# Mutating an antibody Fv against nitrogen regulatory protein P-II

One glutamate stood out on the largely helical site of the target, bacterial nitrogen regulatory protein P-II. The starting antibody surrounded it with a lysine, an arginine and neighboring leucines.

Target sequence: MNEIKLHPLKKLEIILQGEHREFATDLLDRAGVKGYTIIGNLSGKGAHGMYEGHLMFNEDDVLIMIIAAVPPSLFDSLLEGFLPFFEAHSGVILVSDIQVGRLVKFMG

Starting design: VH: QVQLQQSGAELAKPGASVNLSCKASGYTFTNVFMHWVKQRPGQGLEWIGYIYTKYGFISYNQQFKDKATLTADKSSSTAYMQLSRLTYEDSSVYYCARRELVLIPNEELMEVWGTGTTVTVSS VL: DVLMTQIPLSLPVSLGDQASISCRSSQNLRLTETLVLLEWYLQKPGQSPKLLIYKGSNRASGVPDRFSGSGSGTDFTLKISRVEAEDLGVYYCFQRGYAPYTFGSGTKLEIK

Predicted complex (target, then binder):
């Protein structure tokens, strides 16, 4: 018997230049975030002009997005940790409330 | 135990430069923000800026952007602030202060301050 | 720049009194229901500043429970329930929500 249970989490979508990826992953790792996904090679428009993703550029030259689903209890710590970075560098954190489905097995 | 040891007093002439150091002992130099703060004699505190010690990204208070230069040397666990084109108004005590990258829930924040370096600018 | 206004500038007390120090920020320092980017420091004579309160109301490591912080997004209060001699010095509020980060002008806690 399988049952999907929804768990309320915060989704973070962290958009920054690829050269700063390690700062962001260091912060997430230090906070105990168990997993995140990095999407590279992004294109878009910011306040300072257009960005284009290129398959032949190293990630330092392009915009990336890091996606993490985190417990609400970590949200303040993560937001506070990223504030100094975004004061010094361009980028954004998009925050949404989500529910994450998991397959739950009942054990005795 | 974390300590920040700051360099000794500096006596300098107007127009000169000085380089202040802030050496961390204990296992805390990487992955932190090192802040610098100015205090004129008998006066309050002014935030100068910070440096993130792993990658060296920096934020300056605009009032200090042409005065202070922040650097960090991971191999020696030392943060530096160079003060340039000194004037009499740069005579102050300068503090470094360490701040963690992130504070996780259920941890108490322990912020560490250096002992301060007195800079005296006189002819 | 965010202006941090402290009142009073000087606070004479007798030992054992309750003390209350106010700080007003020109910008809202509350980012979430629980995240407030306001801190309180004590600087005793001849010493470096010491963090007392972070996130508006959380006591730093080693700070006695007679110190408490409270406030809204722009108006903050530090209270000392029973002033002891070791509490004398200059108290600063400090905001770190908006660079450049700024301190209040200070409140000197001193004996009457």
């Amino acid at each position: 018997m399988n049952e999907i249970k929804l768990h309320p989490l915060k989704k973070l979508e962290i958009i920054l230049q690829g050269e700063h990826r390690e700062f962001a992953t260091d912060l997430l790792d230090r906070a105990g975030v168990k997993g995140y996904t990095i999407i590279g090679n992004l294109s878009g428009k910011g306040a300072h002009g257009m960005y284009e993703g290129h398959l032949m550029f190293n990630e330092d030259d392009v915009l990336i997005m890091i996606i993490a689903a985190v417990p609400p209890s970590l949200f303040d710590s993560l937001l506070e940790g990223f504030l100094p970075f975004f004061e010094a560098h361009s980028g954004v954190i998009l925050v949404s409330d989500i529910q994450v489905g998991r397959l739950v097995k009942f054990m005795g | 135990q974390v300590q920040l040891q700051q360099s000794g007093a500096e006596l300098a002439k107007p127009g000169a430069s000085v380089n202040l150091s802030c050496k961390a002992s204990g296992y805390t130099f990487t992955n932190v923000f090192m802040h610098w703060v100015k205090q004129r004699p008998g006066q309050g505190l002014e935030w100068i800026g910070y440096i993130y010690t792993k990658y060296g990204f920096i934020s300056y208070n605009q009032q200090f952007k042409d005065k202070a230069t922040l650097t960090a040397d991971k191999s020696s666990s030392t943060a530096y602030m160079q003060l340039s084109r000194l004037t009499y108004e740069d005579s102050s005590v300068y503090y470094c202060a360490r701040r963690e990258l992130v504070l996780i829930p259920n941890e108490e924040l322990m912020e560490v301050w250096g002992t301060g370096t007195t800079v005296t600018v006189s002819s | 720049d965010v202006l941090m206004t402290q009142i009073p500038l000087s606070l004479p007390v007798s030992l054992g009194d309750q003390a209350s120090i106010s700080c007003r920020s020109s910008q809202n320092l509350r980012l979430t229901e629980t995240l407030v980017l306001l801190e309180w420091y004590l600087q005793k004579p001849g010493q470096s500043p010491k963090l007392l309160i972070y996130k508006g109301s959380n006591r730093a490591s080693g700070v006695p429970d007679r110190f408490s912080g409270s406030g809204s997004g722009t108006d903050f209060t530090l209270k000392i329930s029973r002033v002891e001699a070791e509490d004398l010095g200059v108290y600063y509020c400090f905001q770190r929500g908006y660079a450049p980060y700024t301190f209040g002008s200070g409140t000197k806690l001193e004996i009457k």

That glutamate was E80. Numbering runs sequentially along each chain; antibody residues are marked heavy-chain or light-chain, and unmarked residues belong to the target. All structures and binding changes here were computed predictions, not experimental observations.

## Trial 1: heavy-chain F57L; light-chain L31P and Y101S

The starting design served as the first lead. Its heavy-chain F57 rested against F23, F85 and H89, light-chain L31 covered L79 and L83, and light-chain Y101 grazed P84 and E87. With all three mutated, predicted affinity was far lower.

Heavy-chain L57 kept its partners, but light-chain P31 lost L83, and heavy-chain F33 and L101 left F23. Poorer hydrophobic coverage probably contributed.

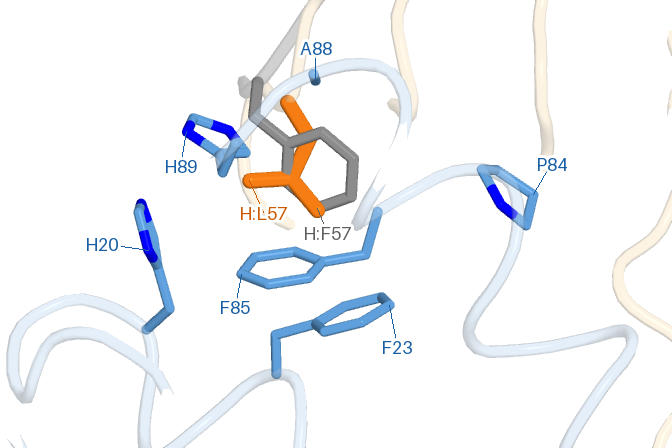
Heavy-chain F57L near F23, F85 and H89, with the old side chain gray, the new one orange and target residues blue. Only one of the repeated predictions is pictured each time, with dashes for its possible hydrogen bonds; the text follows the consensus of the predictions, so the two can differ.

## Trial 2: heavy-chain N31R, Y50D and R99K

Heavy-chain Y50 lay against P84 and hydrogen-bonded to its backbone, while heavy-chain N31 brushed D26 and R30, and heavy-chain R99 brushed E80. The combination was computed to be unfavorable.

The new arginine formed a salt bridge with D26, but neither the aspartate nor the lysine held a steady contact. The added charge pairing apparently could not replace the tyrosine's hold.

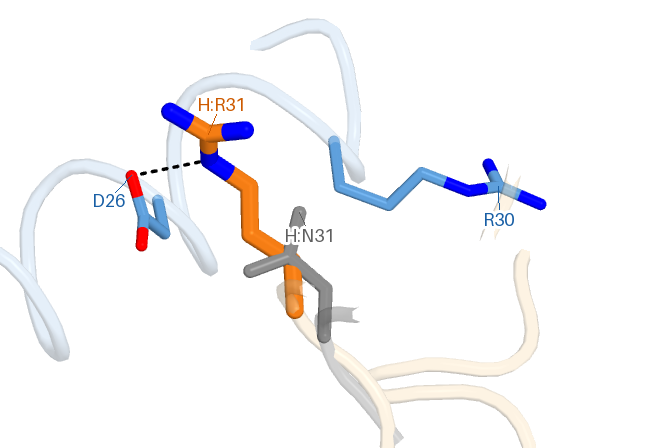
Heavy-chain N31R beside D26 and R30.

## Trial 3: heavy-chain Y50E

Here the tyrosine on P84 was replaced alone. The mutation was expected to reduce affinity.

Glutamate scarcely reached P84, and the backbone hydrogen bond disappeared. Proline stacks well against aromatic faces, which suggests why a flexible acid was a poor substitute.

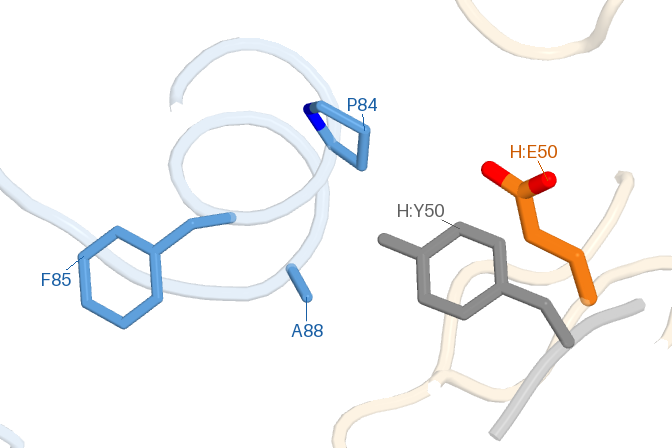
Heavy-chain Y50E near P84, F85 and A88.

## Trial 4: heavy-chain F33Y and L101V; light-chain Y98F

Heavy-chain F33 touched F23 and P84, heavy-chain L101 met F23, D26 and L27, and light-chain Y98 skimmed E87. Mutating them together was predicted to be harmless but no help, and the lead stayed.

Both new heavy-chain residues lost F23, with the valine settling against G81. Heavy-chain L103 picked up L27, perhaps in compensation.

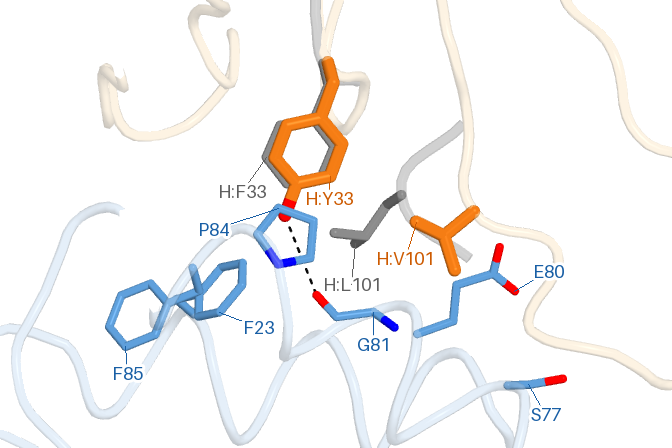
Heavy-chain L101V and F33Y near F23, G81 and P84, with the old binder overlaid on the new pose.

## Trial 5: light-chain T32A, L35I and L37N

In CDR-L1, light-chain T32 touched F75, light-chain L35 lay across D76, L79 and E80, and both hydrogen-bonded to D76. Light-chain L37 covered E80 and L83. The set was predicted to be very harmful.

Those hydrogen bonds vanished, isoleucine lost L79, and alanine and asparagine made only glancing contact. The loop's fit along this helix had probably loosened, though no single mutation could be blamed.

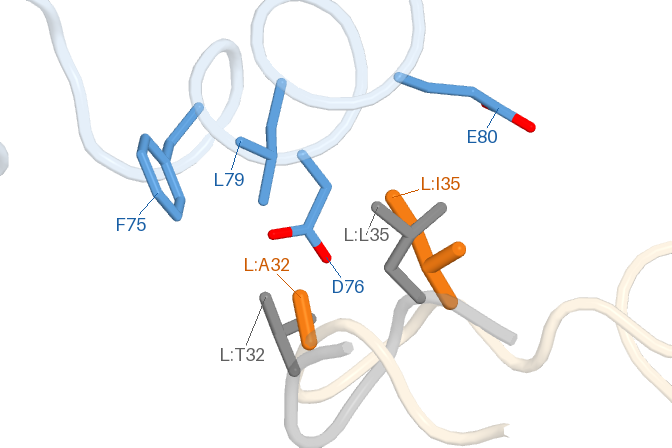
Light-chain L35I and T32A with F75, D76, L79 and E80.

## Trial 6: heavy-chain Y50K and L101N; light-chain L37F

These mutations replaced heavy-chain Y50 on P84, heavy-chain L101 on F23, D26 and L27, and light-chain L37 on E80 and L83. Predicted affinity fell sharply.

The complex could not be modelled reliably, so no new contacts were available to explain the drop.

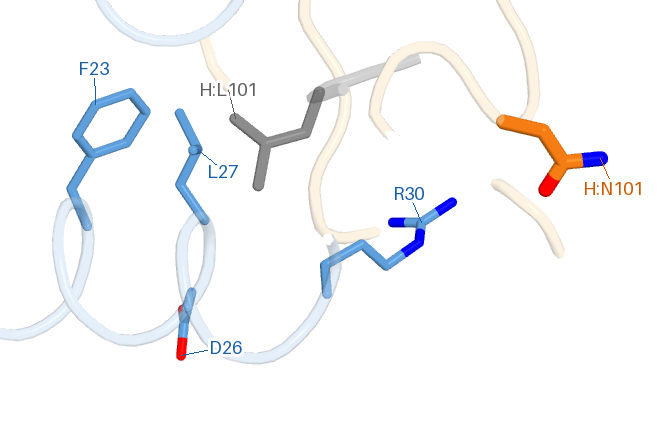
Heavy-chain L101N near F23, D26, L27 and R30, with the variant placed on the earlier design's pose.

## Trial 7: heavy-chain P105Y

Heavy-chain P105 in CDR-H3 sat against L74. Tyrosine here was computed to be unfavorable.

It found no stable partner, and although salt bridges formed elsewhere, light-chain E39 came near the like-charged E80. Proline restricts the backbone, so it may have shaped the loop as well as covering L74.

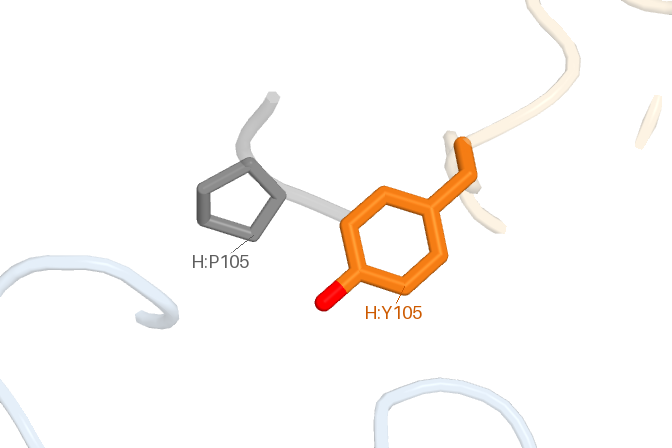
Heavy-chain P105Y, with the old binder superimposed on the new pose.

## Trial 8: heavy-chain N31R and I104V; light-chain R96I

Heavy-chain N31 lightly touched D26 and R30, heavy-chain I104 contacted A31, and light-chain R96 formed a salt bridge with E80. Together the mutations were expected to reduce affinity.

The new arginine paired with D26 but also approached the positive R30. Valine lost A31, and the new isoleucine left E80. Any of these changes could have outweighed the new bridge.

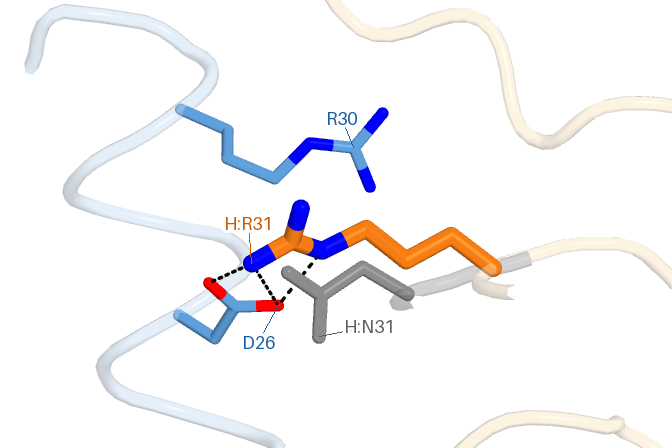
Heavy-chain N31R with D26 and R30.

## Trial 9: heavy-chain P105Y; light-chain K55N and Y98R

In the current lead, heavy-chain P105 met L74, light-chain K55 paired with E80, and light-chain Y98 grazed E87. The variant had lower predicted affinity.

Neither tyrosine nor asparagine engaged the target steadily, and arginine only skimmed E87. Because the proline mutation was unfavorable alone, the cost of removing the lysine remained unclear.

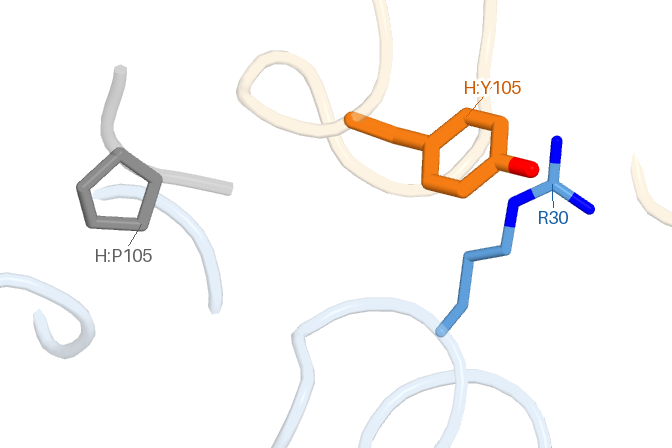
Heavy-chain P105Y near R30, with the old binder overlaid on the new pose.

## Trial 10: heavy-chain F57L and P105V; light-chain Y98N

Heavy-chain F57 contacted F23, F85 and H89, heavy-chain P105 touched L74, and light-chain Y98 lay at the edge of E87. This set was predicted to be harmful.

Leucine and asparagine retained their predecessors' partners, but valine lost L74. That again hinted at a role for proline, although the missing phenyl ring may also have mattered.

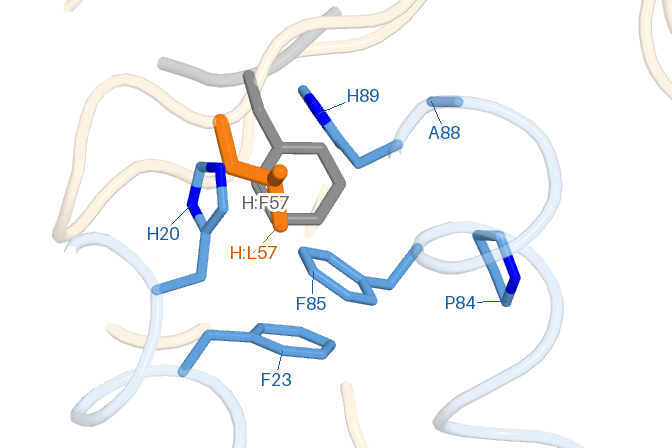
Heavy-chain F57L among H20, F23, F85 and H89.

## Trial 11: heavy-chain N31L

Heavy-chain N31 made only faint contact with D26 and R30. Leucine left predicted affinity essentially unchanged and was not kept.

It leaned on D26, but a nonpolar side chain probably gained little against a charged one.

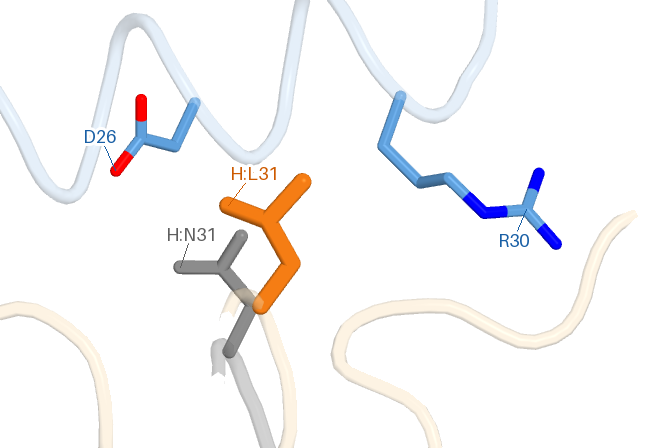
Heavy-chain N31L next to D26 and R30.

## Trial 12: heavy-chain I104M

Heavy-chain I104 rested on A31. Methionine in its place was expected to reduce affinity.

The A31 contact survived, while heavy-chain Y55 lost a hydrogen bond to E22. The local contacts did not explain the result; the cost of ordering a more flexible side chain was one possibility.

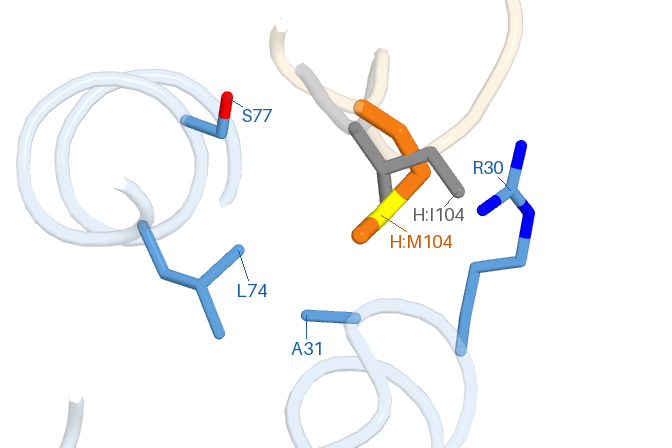
Heavy-chain I104M near R30, A31, L74 and S77.

## Trial 13: light-chain L37R

Light-chain L37 lay against E80 and L83. The mutation was computed to be unfavorable.

Arginine formed a salt bridge with E80 but gave up the leucine's packing, and heavy-chain F33 and L101 left F23. With light-chain K55 and R96 already serving E80, another positive charge probably added little.

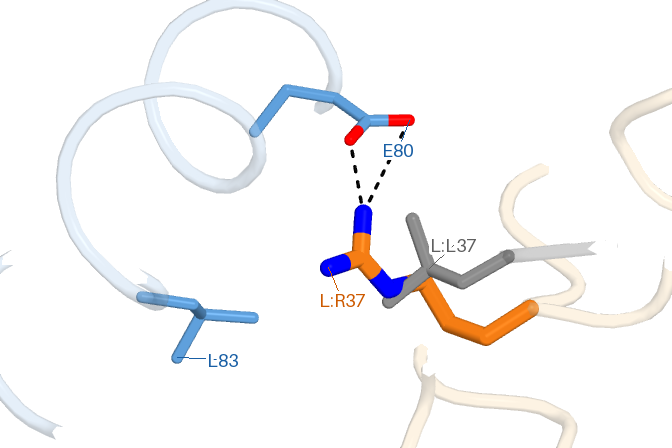
Light-chain L37R beside E80 and L83.

## Trial 14: heavy-chain L101H, V102L and I104L

In CDR-H3, heavy-chain L101 touched F23, D26 and L27, heavy-chain V102 met R30, A31 and S77, and heavy-chain I104 contacted A31. The combination was expected to enhance affinity, and it became the current lead.

Histidine nestled against F23, L27 and G81, hydrogen-bonding to R30 and the G81 backbone. Heavy-chain L102 added L27, and heavy-chain L104 kept A31. Elsewhere, heavy-chain Y50 and light-chain Y101 gained hydrogen bonds to E87, while heavy-chain F33 left F23 and heavy-chain Y55 left E22.

Glycine leaves its backbone accessible, so a ring able both to pack and to hydrogen-bond plausibly suited this spot. The mutations were not tried separately, however.

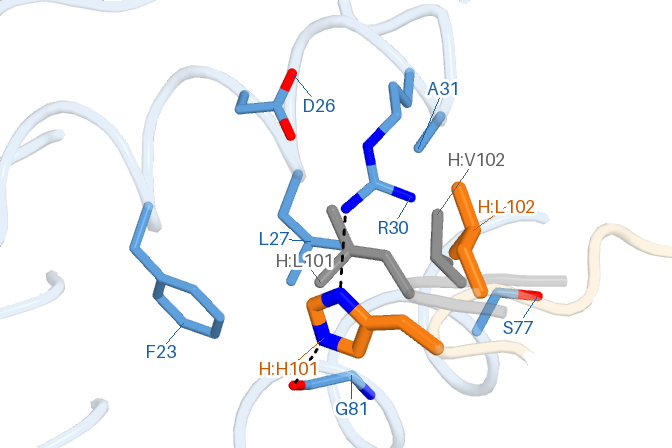
Heavy-chain L101H and V102L with F23, L27, R30, A31 and G81.

## Trial 15: heavy-chain F33L

In the new lead, heavy-chain F33 packed against P84 only. Leucine was predicted to be helpful and was carried forward with the CDR-H3 mutations.

It retained P84. Heavy-chain Y50 lost its bond to the P84 backbone but settled against E87, and heavy-chain Y55 gained packing with E22 and a hydrogen bond to D26. The smaller residue may have let neighboring CDR-H2 seat better.

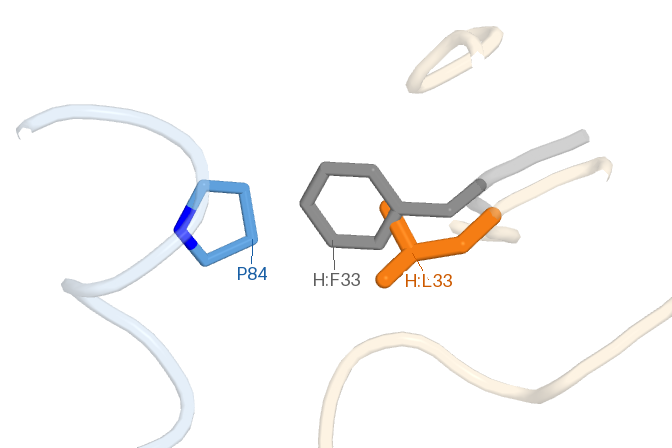
Heavy-chain F33L beside P84.

## Trial 16: heavy-chain G56D and E100P; light-chain A99L

Heavy-chain G56 and E100 had no lasting target contact, while light-chain A99 touched E87. The set was computed to be neutral and was not adopted.

Aspartate and proline stayed off the target, and leucine still met E87, although heavy-chain Y50 and S59 lost some contact there. The mutated positions seemed peripheral.

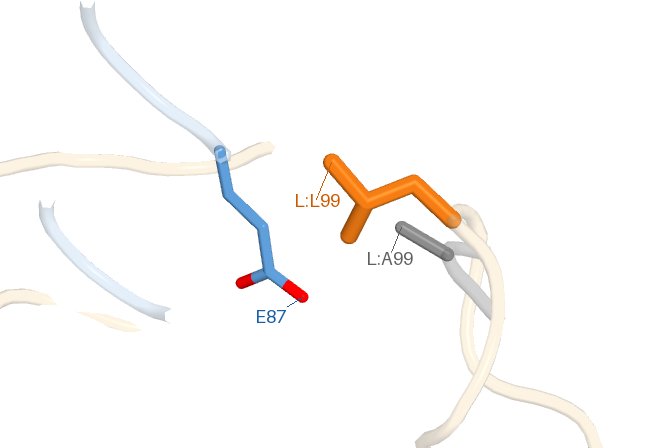
Light-chain A99L next to E87.

## Trial 17: heavy-chain Y50W and Y55F; light-chain T32E

Heavy-chain Y50 covered P84 and E87, hydrogen-bonding to the latter. Heavy-chain Y55 lay on E22 and F23 and bonded to D26 and the E22 backbone. Light-chain T32 touched F75 and bonded to D76. Predicted affinity was about the same after the mutations, so the current lead stood.

Tryptophan preserved its position's contacts, whereas phenylalanine kept only the packing. Glutamate spread across F75, D76 and L79, bringing its charge near D76. Extra packing may have offset the repulsion and lost hydrogen bonds.

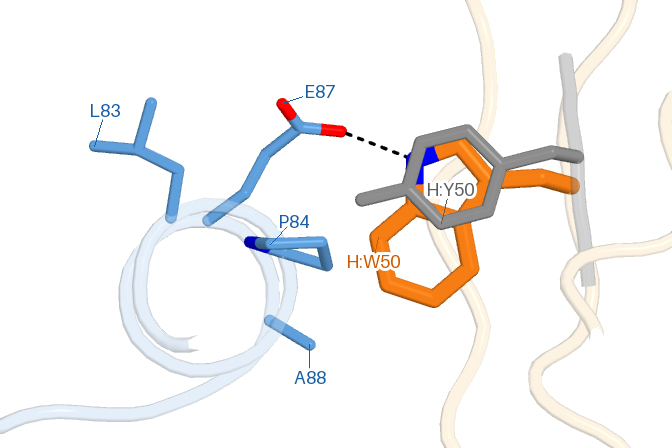
Heavy-chain Y50W near L83, P84, E87 and A88.

## The final design

The best design came from trial 15 and carried heavy-chain F33L, L101H, V102L and I104L. Its predicted affinity was far higher than the starting design's, and its interface was modelled with confidence.

Final sequence: VH: QVQLQQSGAELAKPGASVNLSCKASGYTFTNVLMHWVKQRPGQGLEWIGYIYTKYGFISYNQQFKDKATLTADKSSSTAYMQLSRLTYEDSSVYYCARREHLLLPNEELMEVWGTGTTVTVSS VL: DVLMTQIPLSLPVSLGDQASISCRSSQNLRLTETLVLLEWYLQKPGQSPKLLIYKGSNRASGVPDRFSGSGSGTDFTLKISRVEAEDLGVYYCFQRGYAPYTFGSGTKLEIK

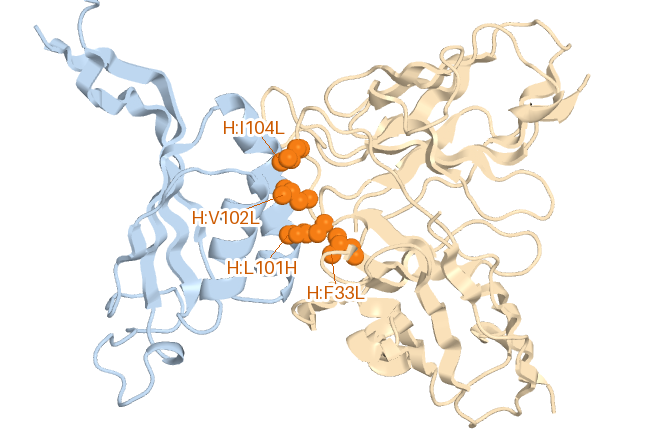
The final complex, with the target pale blue, the binder pale orange and side chains differing from the start as orange spheres.

## What this target wanted from a binder

Around F23, L27, R30, A31 and G81, the predictions favored heavy-chain H101, L102 and L104 as a group: a hydrogen-bonding ring alongside branched nonpolar side chains. Over P84, they favored an aromatic residue at heavy-chain 50 and, with that CDR-H3, leucine at heavy-chain 33. They also supported keeping heavy-chain P105 on L74 and, less certainly, heavy-chain F57 on F23 and F85.

Along the helix bearing D76 and E80, the favored design kept light-chain L31, L35 and L37 for packing, light-chain T32 and T34 for hydrogen bonds, and light-chain K55 and R96 for charge pairing. Most evidence there came from combined mutations, and light-chain T34 was never varied.

The predictions disfavored acids at heavy-chain 50, methionine at heavy-chain 104, tyrosine at heavy-chain 105 and arginine at light-chain 37. Even beside E80, a new salt bridge was not expected to repay the loss of close packing.